# A minibinder on the sheet of a DUF4019 protein

The starting design is a 68-residue minibinder with four strands and a helix. Its target is a DUF4019 domain-containing protein from Sphingomonas sp. Leaf339. All structures and binding effects here are computed, and none has been tested experimentally.

Target sequence: MTVRYEVMSLAGVAALLIAGPAAAEPGQYAGALKKMLSETAAGNCPADLMGDRLLAACKEQLPRMRTALVAEGPIKTMTFATAVGQGEERIETYDVTFTKGTTAKWQIGIFQNRKFQVTYSNG

Starting binder: DLVEIYRLGNNVFVFLQRGDTMVVHVSYEAKNGKMEYYEVRIPAKLVKSEKDMEKVAKEILKELRAKE

In silico complex, binder last:
């Protein structure tokens, strides 16, 4: 996956698209992502990994997320794809393949105060 | 500090306020089905409400679609 810098205009406001060089660093969040998905499939939201807002969102969606993840089966592979941002702004993307054979892109990041503030899938 | 997620179809916008700057992480589904990832930085004062987040997300998406 290629990281690019682009410039765009937003309704009279100039905005700079920056895809930073963080893609050069290897993935750092795979273990935490695996634990989050495994715990959610087991019916738990891991409070030791999730910031307050992410934890609340996980708890709200837990029955639906558990059902979906159980239907996919255990994680078969988890491969680092890319990252955007650095430090506390970093979000990593992983290609996650489940034993059912499906693959999904999952993101995890915004690591602040020893907890992740975001985890999501594009769909 | 405060993180908000806004979704438009398969596109995801993560709004992260860092002082006077709003950092917007964009997960964009391109026409070929590949996901592209962008970081947009704008003055935080431009995003003070949910309506502002929606407006920014739609403008970003419009620009990305126009470049394809």
């Amino acid at each position: 996956m290629t990281v690019r810098y682009e410039v765009m205009s937003l309704a009279g406001v100039a905005a700079l698209l920056i895809a930073g060089p963080a893609a050069a660093e290897p993935g750092q969040y795979a273990g935490a992502l695996k634990k989050m998905l495994s715990e959610t499939a087991a019916g738990n939201c891991p409070a030791d990994l999730m910031g307050d807002r992410l934890l609340a969102a996980c708890k709200e969606q837990l029955p639906r997320m558990r059902t979906a993840l159980v239907a996919e089966g255990p994680i078969k592979t988890m491969t680092f794809a890319t990252a955007v941002g650095q430090g506390e702004e970093r979000i990593e993307t992983y290609d996650v393949t489940f034993t059912k054979g499906t693959t999904a892109k999952w993101q995890i990041g915004i690591f602040q105060n020893r907890k992740f503030q975001v985890t999501y899938s594009n769909g | 500090d405060l993180v908000e997620i806004y979704r438009l179809g398969n596109n995801v916008f993560v709004f992260l306020q860092r002082g006077d700057t709003m950092v917007v992480h964009v997960s964009y589904e391109a026409k070929n089905g590949k996901m592209e990832y962008y970081e947009v930085r704008i003055p935080a004062k431009l995003v003070k409400s949910e309506k502002d987040m929606e407006k920014v997300a739609k403008e970003i998406l419009k620009e990305l679609r126009a470049k394809e």

The binder's strands lie against the target's Val84, Ile91, Ile110 and Tyr120, with salt bridges to Arg53, Glu88 and Glu89. Its fourth strand and helix also touch the target's N-terminal segment. Each mutant is built on, and compared with, the best design so far, called the reference.

## The central strands and the helix

Our model suggests that V12I with H25F enhances recognition of the target. Ile12 keeps valine's contact with target Tyr120 and also reaches Asn122. Phe25 gives up histidine's hydrogen bond to the target's Glu89 backbone but packs against Val84, Glu89, Ile91 and Ile110. The pose shifts, costing some contacts elsewhere. Fuller nonpolar packing may explain the gain, though neither replacement is isolated. Both are carried forward.

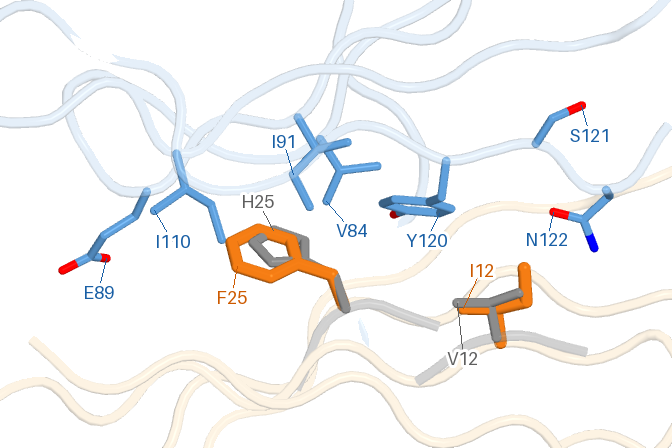
H25F and V12I near target Val84, Ile91, Ile110 and Tyr120, with old side chains gray, new ones orange and target residues blue. These views use one predicted model apiece and draw its polar contacts as dashes; a bond that most other predictions lack is treated as absent in the text.

Assessed for binding, the S27N and K67E mutant is predicted to hold more strongly than the reference. Ser27 hydrogen-bonds to target Gln107, while the longer amide of Asn27 also reaches Asn122. Lys67 has no stable contact, and Glu67 sits near the like charge of target Glu6. That makes Asn27 the more plausible contributor, but the pair enters the reference together.

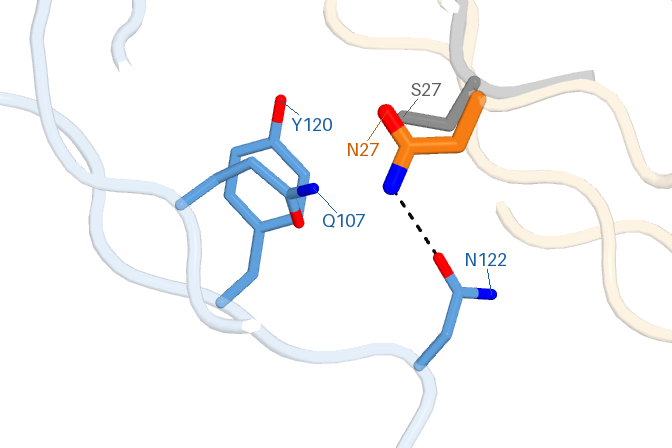
S27N beside target Gln107, Tyr120 and Asn122.

Versus the reference, the D1N and E63K mutant is probably the weaker binder. Position 1 only grazes target Gln112 either way. Glu63 packs against target Met8 despite the nearby negative Glu6, whereas Lys63 just brushes Ala11. The binder shifts and loses packing on target Ile91, Ile110 and Thr93, which may outweigh any relief from repulsion.

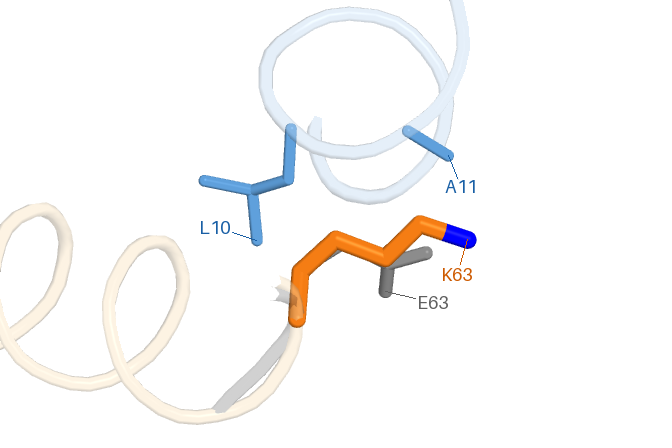
E63K near target Leu10 and Ala11, with the old binder laid onto the new pose.

## The acidic loop and the hydrophobic patch

Predicted affinity for the R18E and E59I mutant falls sharply. Arg18 forms salt bridges with target Glu88 and Glu89, while Glu59 has no lasting contact. The mutant cannot be placed reliably, but putting an acid against that acidic loop is a likely problem.

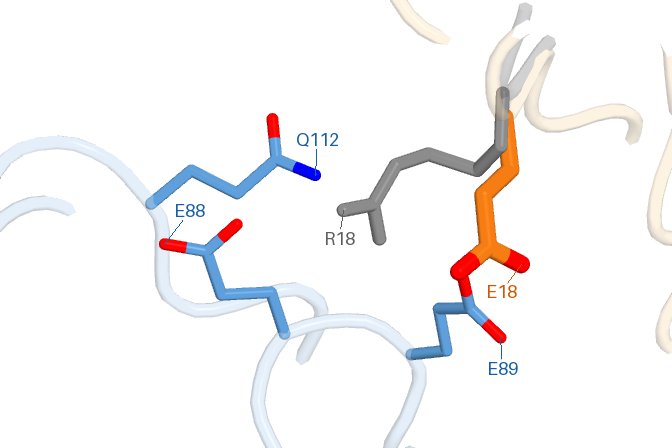
R18E by target Glu88, Glu89 and Gln112, with the mutant laid onto the earlier pose.

Against the reference, V14A loses heavily on predicted affinity. Val14 touches target Ile91 and Tyr120, and alanine retains only Tyr120. Trimming the branched side chain probably leaves a gap that a new contact between binder Val3 and target Val118 cannot offset.

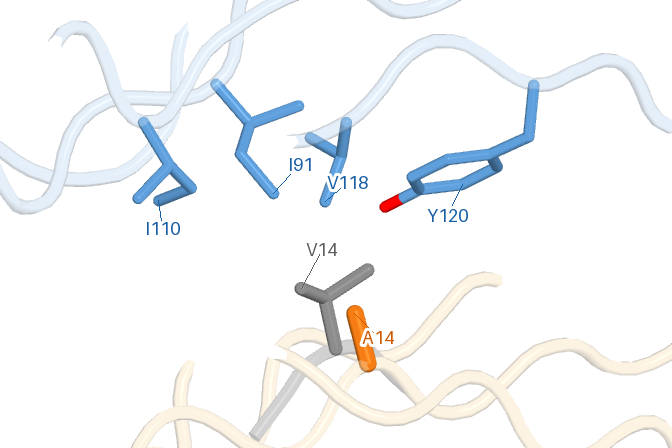
V14A among target Ile91, Ile110, Val118 and Tyr120.

## The fourth strand and its neighbours

As for Y38R, modelled binding goes down steeply. Tyr38 rests against target Ile18 and Gly20, and the arginine mutant has no dependable pose. A flexible, charged side chain may be a poor substitute for a ring on this nonpolar stretch.

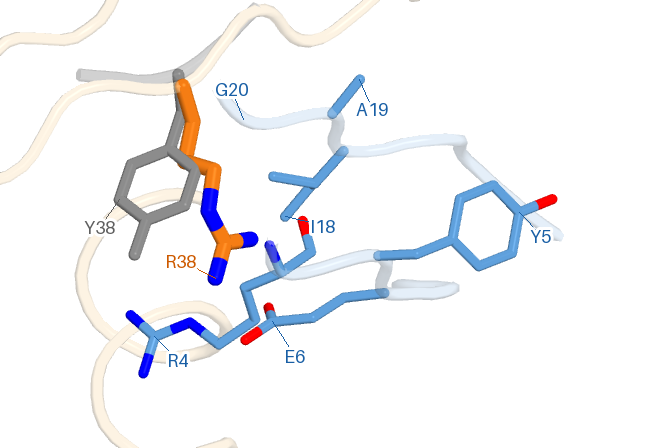
Y38R near target Ile18, Ala19 and Gly20, with the mutant laid onto the earlier pose.

The model suggests that F25L with R41Y severely hinders recognition. In the reference, Phe25 covers the target's hydrophobic patch, while Arg41 makes a salt bridge to target Glu89 and a backbone hydrogen bond to Leu17. Both the ring and the charge are removed, and with no trustworthy pose this mutant cannot separate their effects.

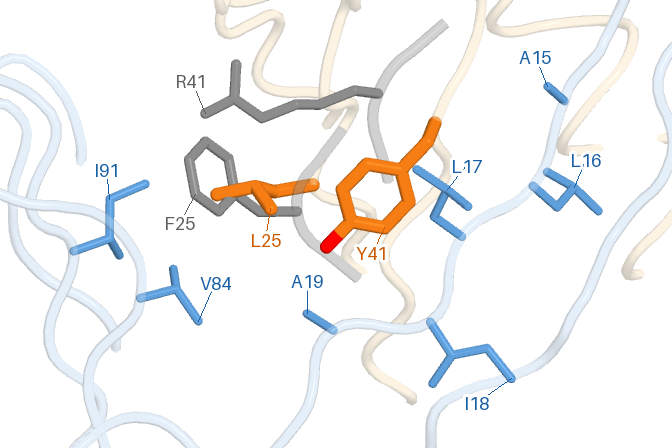
R41Y and F25L near target Leu17, Ile18, Val84 and Ile91.

When R41L and E68M are assessed together, the mutant is expected to bind far less strongly. Glu68 has no consistent contact to lose, but leucine cannot reproduce Arg41's pairing with target Glu89. That is a reasonable suspect, although the pose is too uncertain to confirm it.

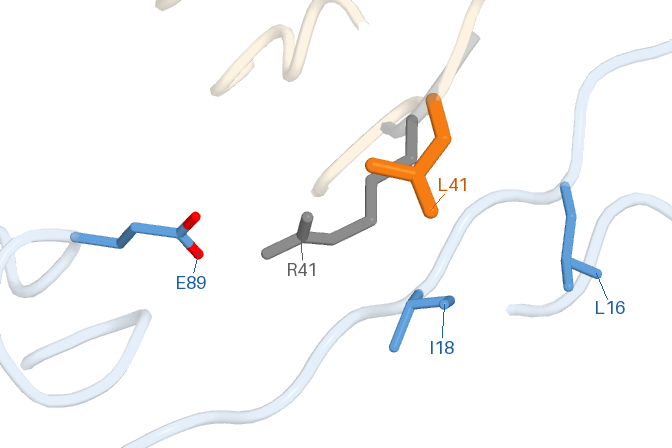
R41L near target Leu16, Ile18 and Glu89.

Compared with the reference, the R41H and I60L mutant is probably weaker. His41 merely skims target Ala15, without arginine's salt bridge or backbone bond. Leu60 gains packing on target Met8 and Leu10, where isoleucine has none. However, the shifted binder loses Arg18's bridge to target Glu88 and its packing on Ile91 and Ile110, apparently a poor trade.

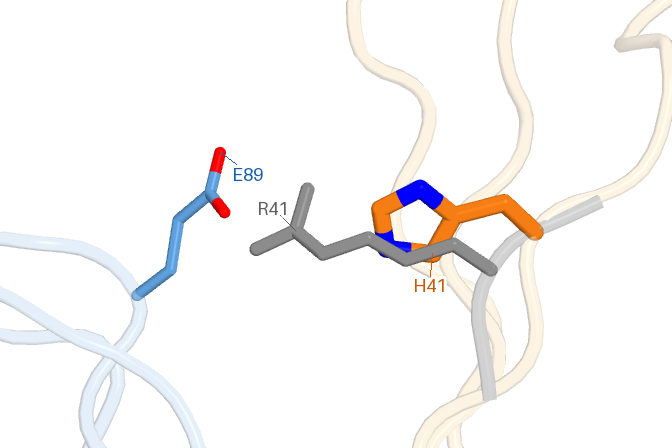
R41H beside target Glu89.

## Around the rim of the sheet

Computed affinity drops a long way for R7Y with R18K. Arg7 hydrogen-bonds to the backbone of target Ser121, whereas Tyr7 hardly touches Tyr120. Lys18 still lies against target Glu89 but loses arginine's salt bridges, and packing on Ile91 and Ile110 also goes. Arginine's reach and broad hydrogen-bonding group may matter at either position.

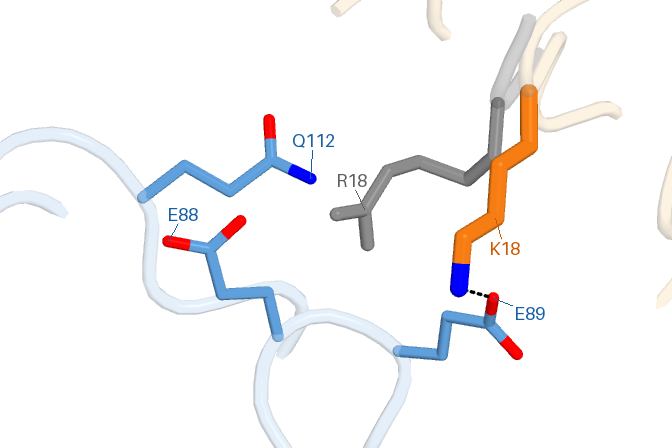
R18K near target Glu88, Glu89 and Gln112.

The Y28H and I42V mutant loses to the reference on predicted affinity. Neither residue at position 28 contacts the target steadily. Ile42 packs on target Leu16, while the shorter valine only grazes target Val3. Lost packing could contribute, though an effect of His28 on the binder's fold cannot be excluded.

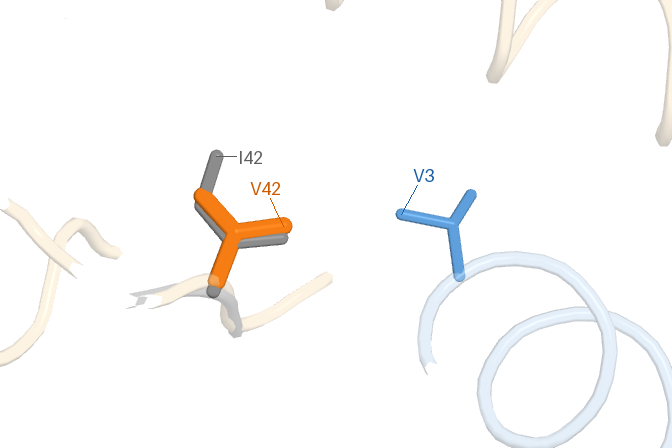
I42V near target Val3, with the old binder laid onto the new pose.

## The hydrophobic patch and the loop beside it

For F25L alone, predicted binding goes down drastically. Phe25 spans target Val84, Glu89, Ile91 and Ile110, and with leucine no reliable pose emerges. This replacement would be enough to account for the earlier result with R41Y. Hydrophobicity alone seems insufficient here, and the site appears to favor a broad, nonpolar ring.

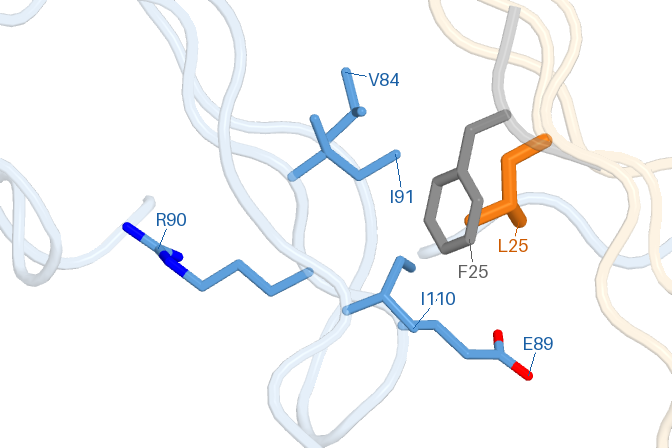
F25L among target Val84, Glu89, Arg90, Ile91 and Ile110.

Our model suggests that L16Y with E63G greatly hinders recognition. Binder Leu16 fits against target Glu89 and Ile110, and Glu63 touches target Met8. Tyrosine could crowd the first site and glycine could loosen the helix, but without a credible pose both ideas remain guesses.

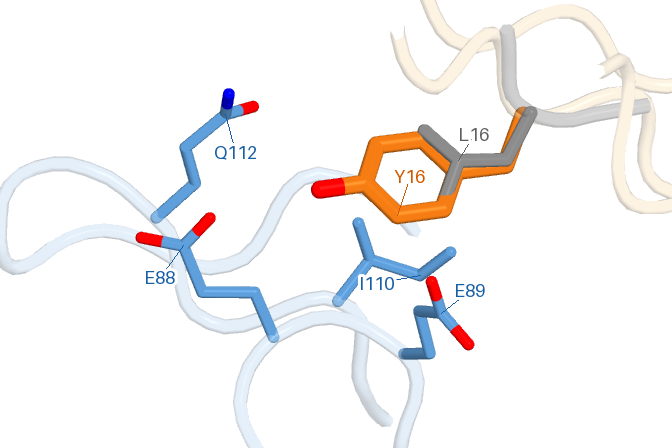
L16Y near target Glu88, Glu89, Ile110 and Gln112.

## Contacts at the edge strands

On assessment, the E39M mutant is predicted to bind more strongly than the reference. Glu39 packs on target Val84 and makes a backbone hydrogen bond to Ala19, but sits near the like charge of Glu89. Met39 packs on target Val84 and Gly85. The pose shifts, dropping that backbone bond and the contacts with target Ile18. Removing repulsion while keeping nonpolar packing probably helps, and this mutant becomes the reference.

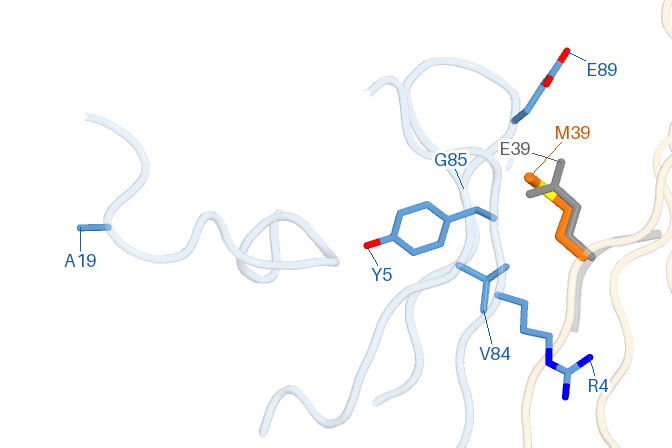
E39M near target Ala19, Val84, Gly85 and Glu89.

Versus this reference, M39L is probably about as good a binder. Leucine keeps target Val84 but loses Gly85, and the shifted pose adds polar contacts with target Arg53 and Glu6. This fits the idea that an uncharged, hydrophobic side chain matters more here than its exact shape. The reference keeps Met39.

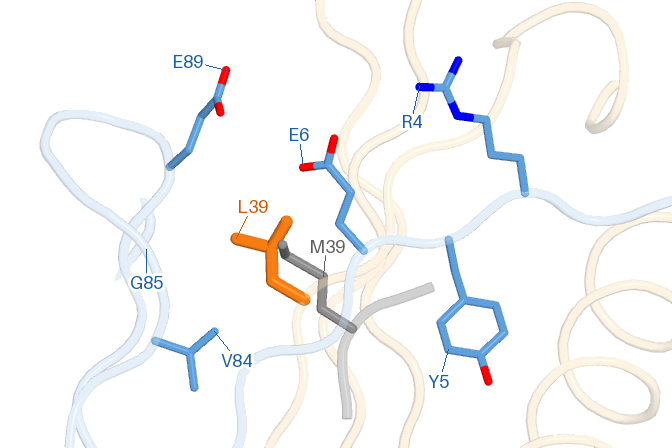
M39L near target Val84, Gly85 and Glu89.

Predicted affinity for the D1L and N10D mutant is much lower. Asp1's faint contact with target Gln112 disappears, as does Asn10's backbone hydrogen bond to target Asn122. Contacts with target Ile110, Gln107 and Val84 go too. Aspartate has the same backbone as asparagine, so the effect may be indirect, perhaps through charge or loop shape.

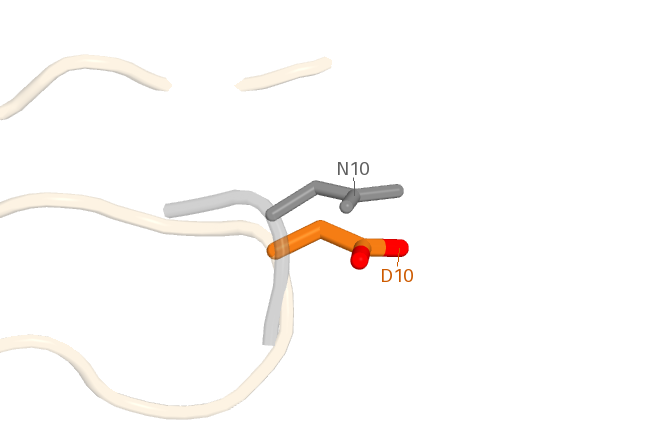
N10D, with the old binder laid onto the new pose and no target residue close enough to draw.

The E4L and Y38F mutant roughly ties with the reference on modelled affinity. Leu4 gives up glutamate's salt bridge to target Arg53. Tyr38 only brushes target Val84, while Phe38 packs on Leu17. The shifted binder gains packing on target Arg53 and Gln107 but loses Asn10's bond to Asn122. Gains and losses may cancel, and neither replacement is kept.

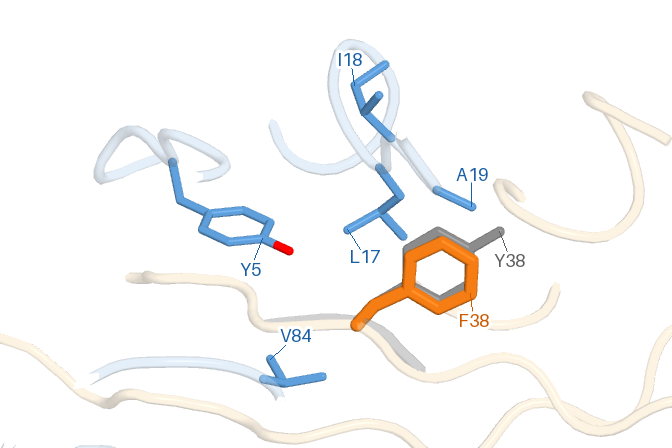
Y38F near target Leu17, Ile18 and Val84, with the old binder laid onto the new pose.

## The flanks of the patch

With R18Y and Y37N, computed binding goes down markedly. Tyr18 lacks the charge that pairs arginine with target Glu88 and Glu89, and Asn37 lacks the ring that covers target Thr82 and Thr93. The pose is unresolved, and either loss could be responsible.

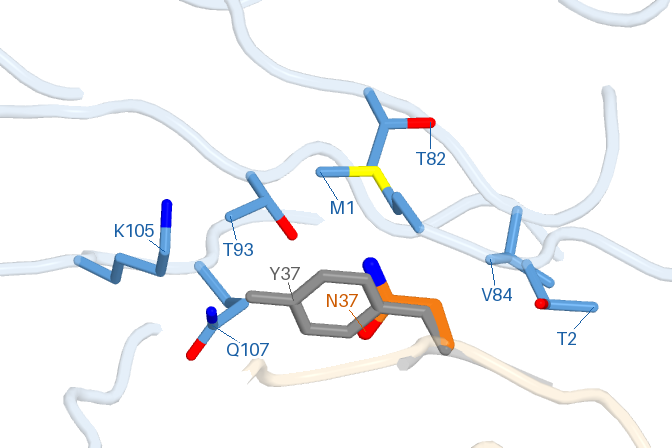
Y37N near target Thr82, Thr93 and Gln107, with the mutant laid onto the earlier pose.

The model suggests that I12T hinders recognition. Ile12 packs against target Tyr120 and Asn122, while threonine keeps only Tyr120. As the pose shifts, Asn10 loses its bond to target Asn122 and Tyr37 leaves target Thr93. The smaller, more polar side chain probably supports this corner less well.

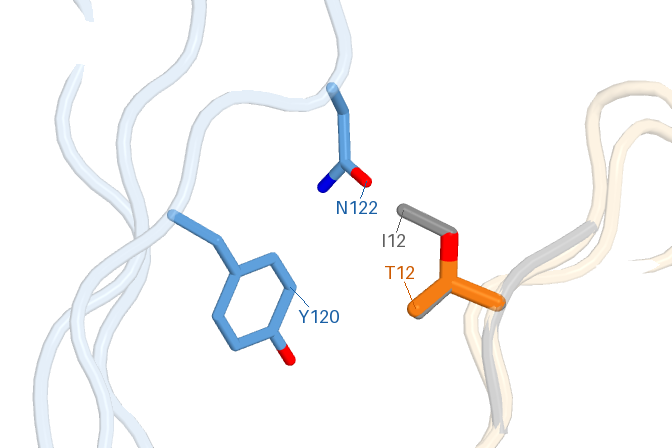
I12T beside target Tyr120 and Asn122, with the old binder laid onto the new pose.

## What the target wants

The best design carries V12I, H25F, S27N, E39M and K67E. It is predicted to bind far better than the start, with a confidently modelled interface.

Final binder: DLVEIYRLGNNIFVFLQRGDTMVVFVNYEAKNGKMEYYMVRIPAKLVKSEKDMEKVAKEILKELRAEE

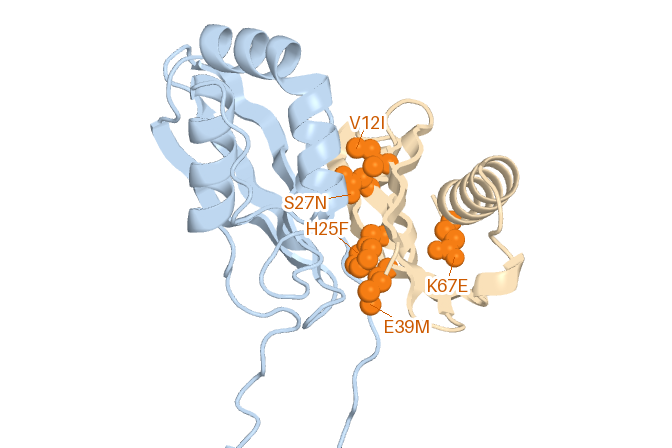
The final complex, with the target pale blue, the binder pale orange and side chains that differ from the start as orange spheres.

The predictions favor well-filled nonpolar packing on the target's sheet. Single replacements support Phe25 over target Ile91 and Ile110, Val14 against Ile91 and Tyr120, Ile12 by Tyr120 and Asn122, and methionine or leucine at binder position 39 against Val84.

Around that core, they favor Arg18 and Arg41 facing the target's Glu88 and Glu89 loop, and Asn27 bonding to Gln107 and Asn122. The binder's Arg7, Asn10, Leu16 and Tyr37 also look worth keeping, although the evidence for all these surrounding positions comes from paired replacements.

The models argue against shrinking the core side chains, placing acids near target Glu89, or putting arginine at binder position 38. Contacts with the target's N-terminal segment come and go with the pose and fade from the final interface, so the sheet and its acidic loop look like the more dependable anchors.